Our target is an ankyrin repeat domain-containing protein from Actinomycetes, or possibly one domain of it. The site we are looking at is mostly helical and rich in glutamate and aspartate, with a few nonpolar side chains among the acids.

Here is the target: MQTPDRELEALRQRAAAGDPDAVDELVEHAAERGDLDELRRLSDAGSRDALDQLVETAGEQGDLAELRRLAASGNQDAADVLAELEEESGS

And here is our starting minibinder, 63 residues long: QSELERLERRVERRLRALRTEEEYEEFRRYIRVLFRQYKGNPEARKFLRKASREAYAMRDRLR

Every structure and outcome you will meet is a computational prediction, and none comes from an experiment.

The binder starts with its second and third helices against the target. From helix 2, R28 reaches target E60, R29 and R32 reach target E32, and F35 rests on target E56. From helix 3, R49 pairs with target E84 and R53 with target E88. We compare each variant with its parent, the best design so far.

We begin in helix 2. With R to L at position 28 and R to K at position 36, the binder is expected to bind far less tightly. In the parent, R28 forms a salt bridge with target E60 and hydrogen bonds to the target backbone at A31 and E32, while R36 only grazes target E28. The variant cannot be placed reliably. A leucine side chain offers neither charge nor hydrogen bonds, so I suspect position 28, though we cannot separate the mutations.

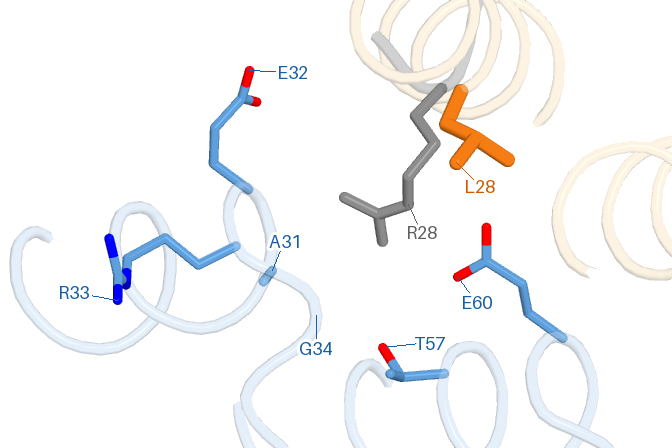
R to L at position 28 is overlaid on the parent's pose near target A31, E32 and E60, with the old side chain gray, the new one orange and the target blue. Only one of the repeated predictions is pictured each time, with dashes for its possible hydrogen bonds; the description keeps to bonds found in a majority of the models.

Combining R to L at position 28 with R to F at position 53 produces much looser predicted binding than the parent's. Binder R53 normally lies against target G59, E60 and L85 and pairs with target E88. Again, no trustworthy arrangement emerges. Both replacements trade positive charge for grease, plausibly a poor bargain on this acidic surface.

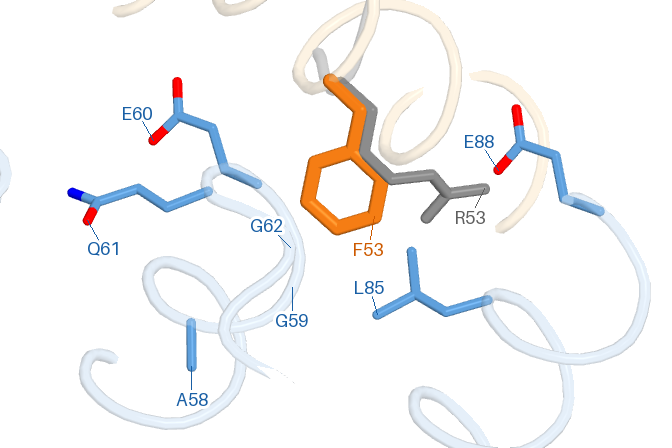
R to F at position 53 is overlaid on the parent's pose beside target E60, L85 and E88.

Owing to E to Q at position 21, the modelled complex strengthens, and this variant becomes the parent. Neither side chain at this helix 2 position keeps contact with the target, so contacts do not explain the gain. Removing a negative charge may ease long-range repulsion from the target's acids.

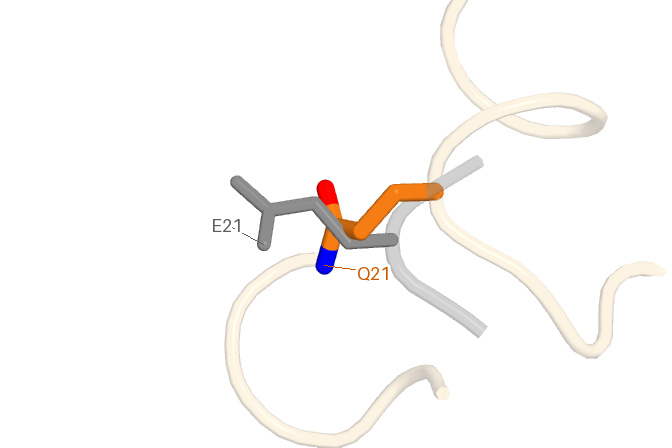
Here is E to Q at position 21, with no target residue near enough to draw.

Now, when it comes to K to A at position 46, predicted binding gets worse. In the current parent, this helix 3 lysine leans on target E84 and forms a salt bridge with target E87. Alanine makes no lasting contact, and the binder sits differently. The lysine's reach and charge probably help position the helix, and we keep it.

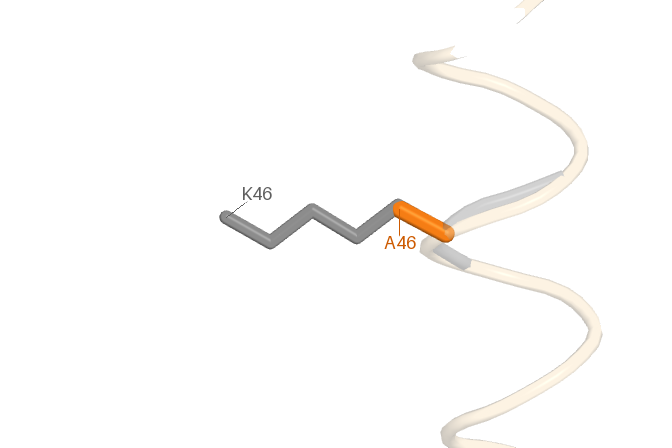
K to A at position 46 appears with the parent overlaid on the variant's pose and no target residue nearby.

Next up are P to K at position 42 and E to P at position 43, and the result is predicted to be a tighter binder than the parent. Neither original residue holds on to the target. The new K42 pairs with target D80, while P43 makes no steady contact. Elsewhere, binder R36 gains salt bridges to target E28 and D49, and binder Y24 loses its hydrogen bond to target E60. The added lysine is a tempting explanation, but we have also removed an acid and moved a proline near the start of helix 3. Both mutations go forward together.

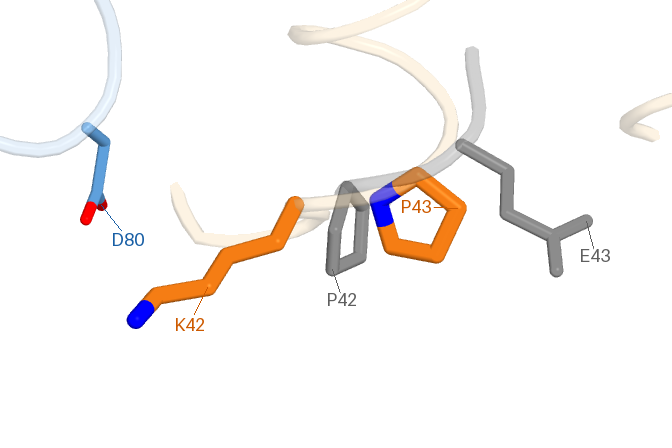
P to K at position 42 and E to P at position 43 are shown with target D80.

The complex with the variant carrying F to D at position 35 and R to T at position 36 is computed to hold far less tightly than the parent's. Where F35 rests against target E56, aspartate sets one negative charge beside another. Threonine, meanwhile, gives up the salt bridges from R36 to target E28 and D49. Either change could hurt, and a new pairing of binder R45 with target D77 does not make up for them.

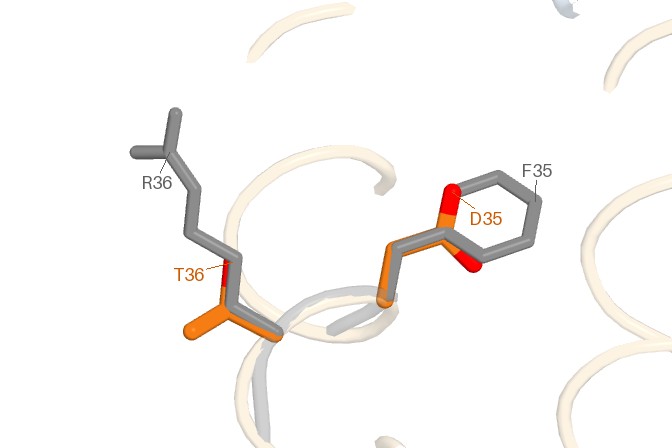
F to D at position 35 and R to T at position 36 appear with the parent overlaid on the variant's pose and no target residue in range.

With R to K at position 49, the binder is expected to bind much less tightly. The arginine, in helix 3, touches target V81 and bridges target E56 and E84. With lysine, there is no dependable placement to inspect. Notice that keeping the charge is not enough here, although the contacts cannot tell us why.

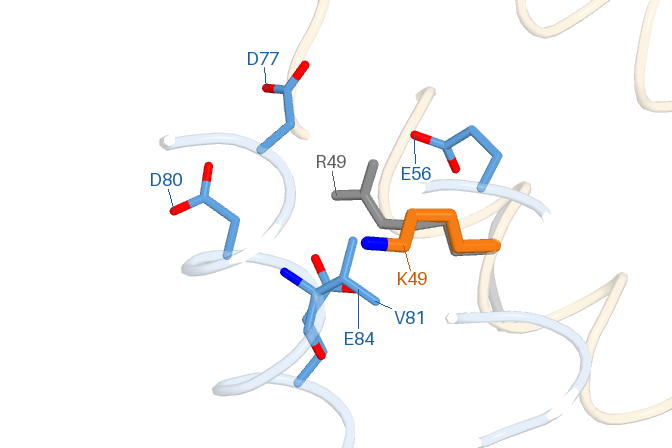
R to K at position 49 is overlaid on the parent's pose among target E56, V81 and E84.

Introducing R to K at position 28 and Y to H at position 56 produces far looser binding in the prediction. The binder settles into another orientation. K28 pairs with target D77, leaving the arginine's partners, target A31, E32 and E60. H56 meets target R48, whereas the tyrosine lies on target E60 and Q61. Arginine's broad tip may span backbone and acid in a way lysine cannot, but losing the tyrosine could matter too.

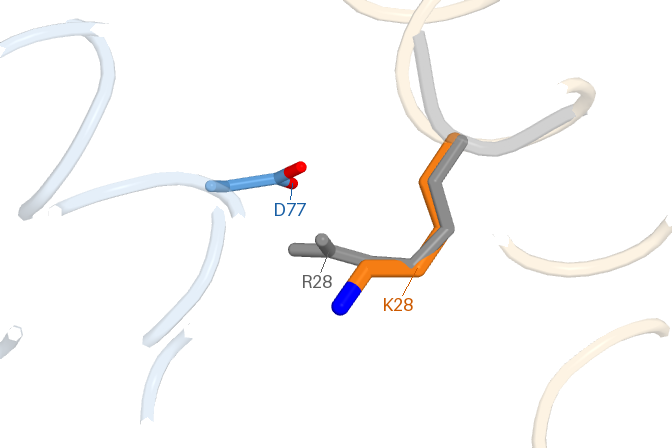
R to K at position 28 is shown by target D77, with the parent overlaid on the variant's pose.

After R to H at position 53, the modelled complex stays about as strong as before. Histidine gives up the salt bridge to target E88, but still touches target L85 and hydrogen bonds to the backbone of target E60. Elsewhere, some salt bridges disappear, including binder R29 with target E32, while hydrogen bonds appear, including binder Y24 with target E60. The exchanges seem to balance, and the parent keeps R53.

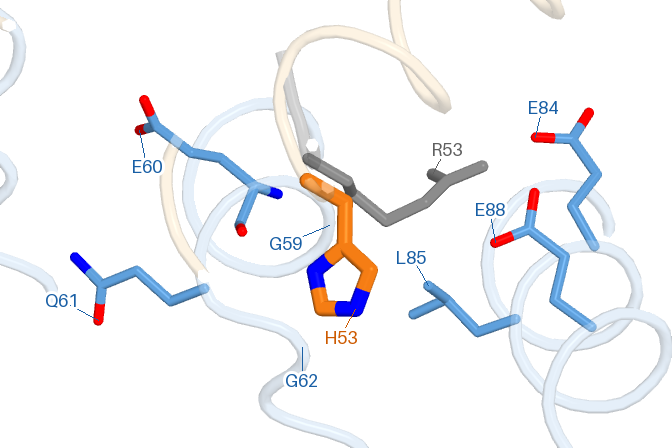
Here is R to H at position 53 beside target E60, L85 and E88.

As for S to A at position 52, predicted binding stays roughly where it is. This helix 3 serine hydrogen bonds to target E60, and alanine simply nestles against the same residue. Binder R36 and K42 also lose their pairings with target E28 and D80, respectively. The hydroxyl looks dispensable, but with no gain we stay with the parent.

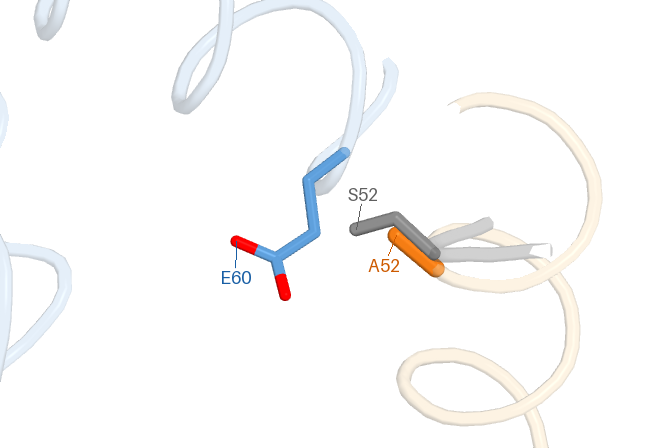
S to A at position 52 is shown next to target E60.

It is F to A at position 35 that we evaluate now, and the result is a looser predicted binder than the parent. The ring's contact with target E56 is gone, and binder R45 pairs with that glutamate instead. A large ring can cover the nonpolar stem of a glutamate, and alanine is presumably too small for the job. F35 stays.

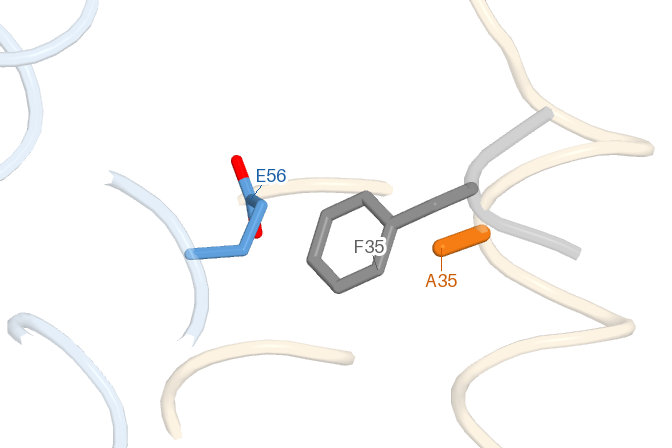
F to A at position 35 is shown with target E56.

The complex between the target and the variant with R to T at position 49 is predicted to hold more tightly than the parent's. Threonine gives up the salt bridges to target E56 and E84 and just rests against the latter. Around it, binder F35 and K39 gain contacts with target D52, and binder R36 with target Q53, while binder S52 loses its hydrogen bond to target E60. Perhaps a short side chain lets the neighbours seat better, which the long lysine would not, though that leaves the size of lysine's penalty unexplained. This is our new parent.

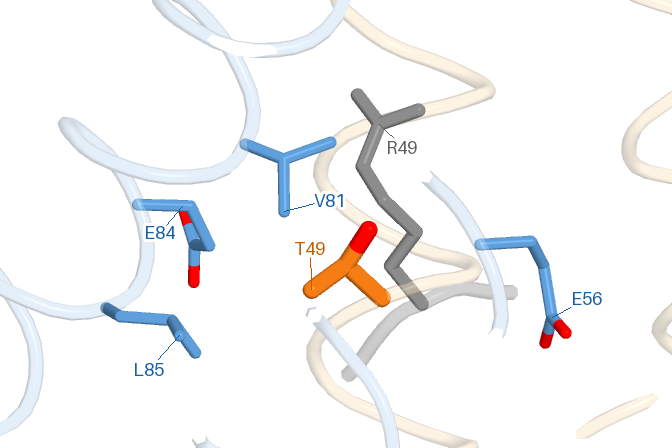
Here is R to T at position 49 among target E56, V81, E84 and L85.

With F to A at position 35 made in this parent, the binder is expected to bind far less tightly. The ring now spreads over target D52, V55 and E56, and of these alanine reaches only E56. The same mutation costs more than before, probably because the ring has more to lose.

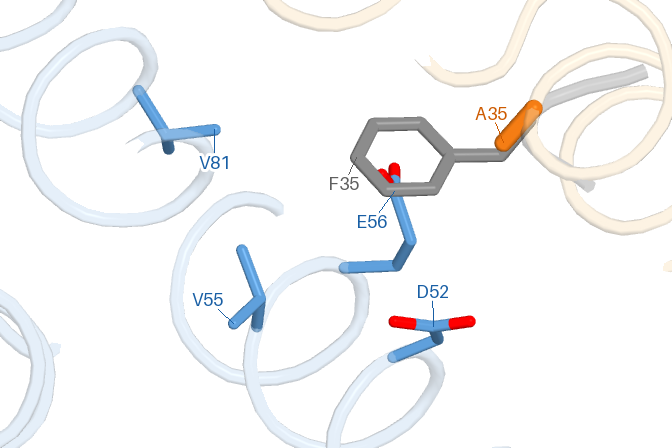
F to A at position 35 is shown with target D52, V55 and E56.

Pairing R to D at position 29 with R to P at position 53 produces much looser computed binding. In the parent, these arginines form salt bridges with target E32 and E88, respectively, and the variant finds no convincing position. Aspartate would face a like charge, and proline could distort helix 3, so either may be responsible.

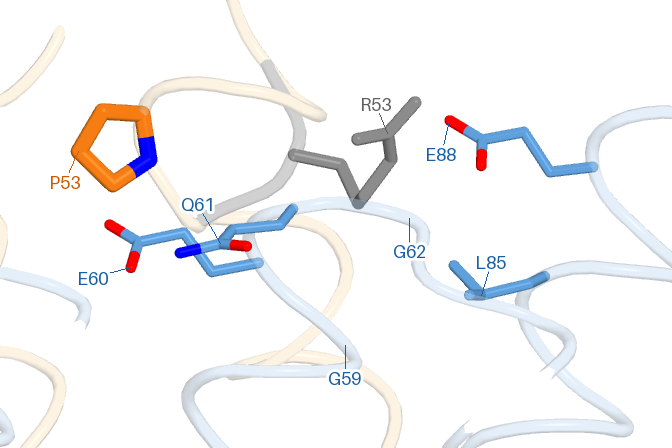
R to P at position 53 is overlaid on the parent's pose near target E60, L85 and E88.

Owing to R to E at position 36 and K to N at position 39, the predicted complex weakens greatly. In the parent, R36 pairs with target E28 and D49, and the loop residue K39 with target D52 and D77. Neither replacement stays in touch with the target. The binder shifts, and its R28 leaves the target backbone at A31 and E32 for target Q53, E56 and T57. Lost electrostatic attraction is the likely cause.

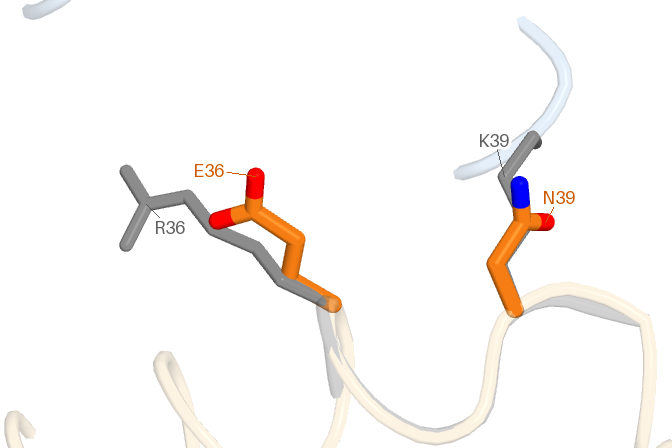
R to E at position 36 and K to N at position 39 appear with the parent overlaid on the variant's pose and no target residue close by.

When it comes to T to Y at position 49 with R to L at position 53, predicted binding gets much worse. The parent has T49 against target E84 and R53 paired with target E88, while the variant has no reliable placement. Tyrosine may crowd the interface, and leucine lacks the polar groups of arginine or histidine, but we cannot divide the blame.

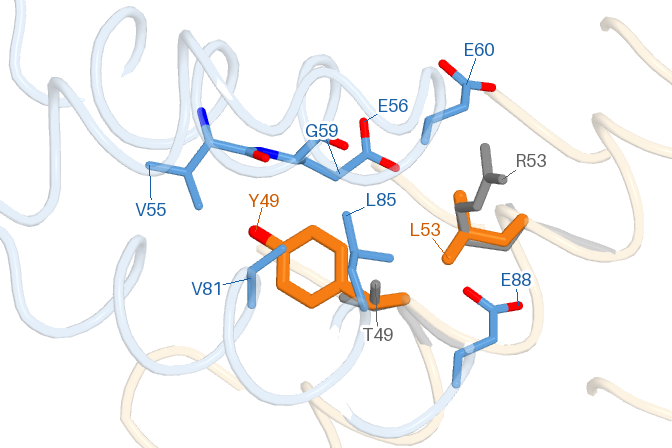
T to Y at position 49 and R to L at position 53 are overlaid on the parent's pose near target E56, E60, V81 and L85.

So the best design carries E to Q at position 21, P to K at position 42, E to P at position 43 and R to T at position 49. It is predicted to bind far better than the start, with a confidently modelled interface.

Here is its sequence: QSELERLERRVERRLRALRTQEEYEEFRRYIRVLFRQYKGNKPARKFLTKASREAYAMRDRLR

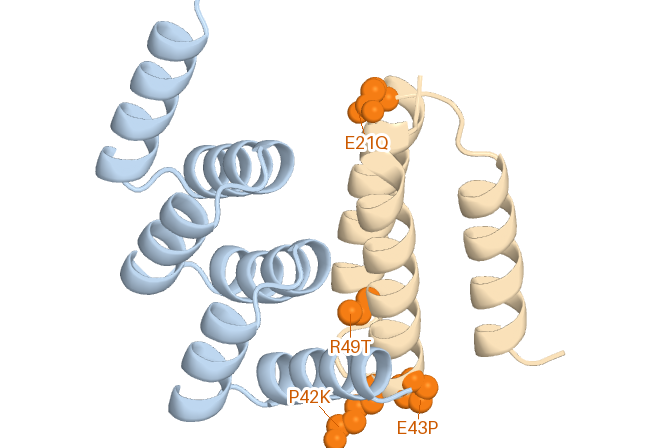
The whole final complex shows the target in pale blue and the binder in pale orange, with side chains changed from the start as orange spheres.

What does this target want? The predictions favor long, positive side chains facing its acids. In helix 2, that means R28 spanning target E60 and the nearby backbone, R29 on target E32, R32 on target E28, and R36 on target E28 and D49. Further along, binder K39 and R45 meet target D52 and D77, K42 meets target D80, and K46 lies on target E84. Much of that evidence comes from paired mutations or from contacts alone.

They also favor particular shapes on the binder: a large ring at position 35, a compact threonine at 49, and arginine or histidine at 53, with Y56 retained against target E60 and Q61. Position 52 accepts serine or alanine, and position 21 does better neutral than acidic. They discourage acids on the binding face, shrinking F35 or K46, lysine at 49, and combinations that replace R28 or put a nonpolar residue at 53.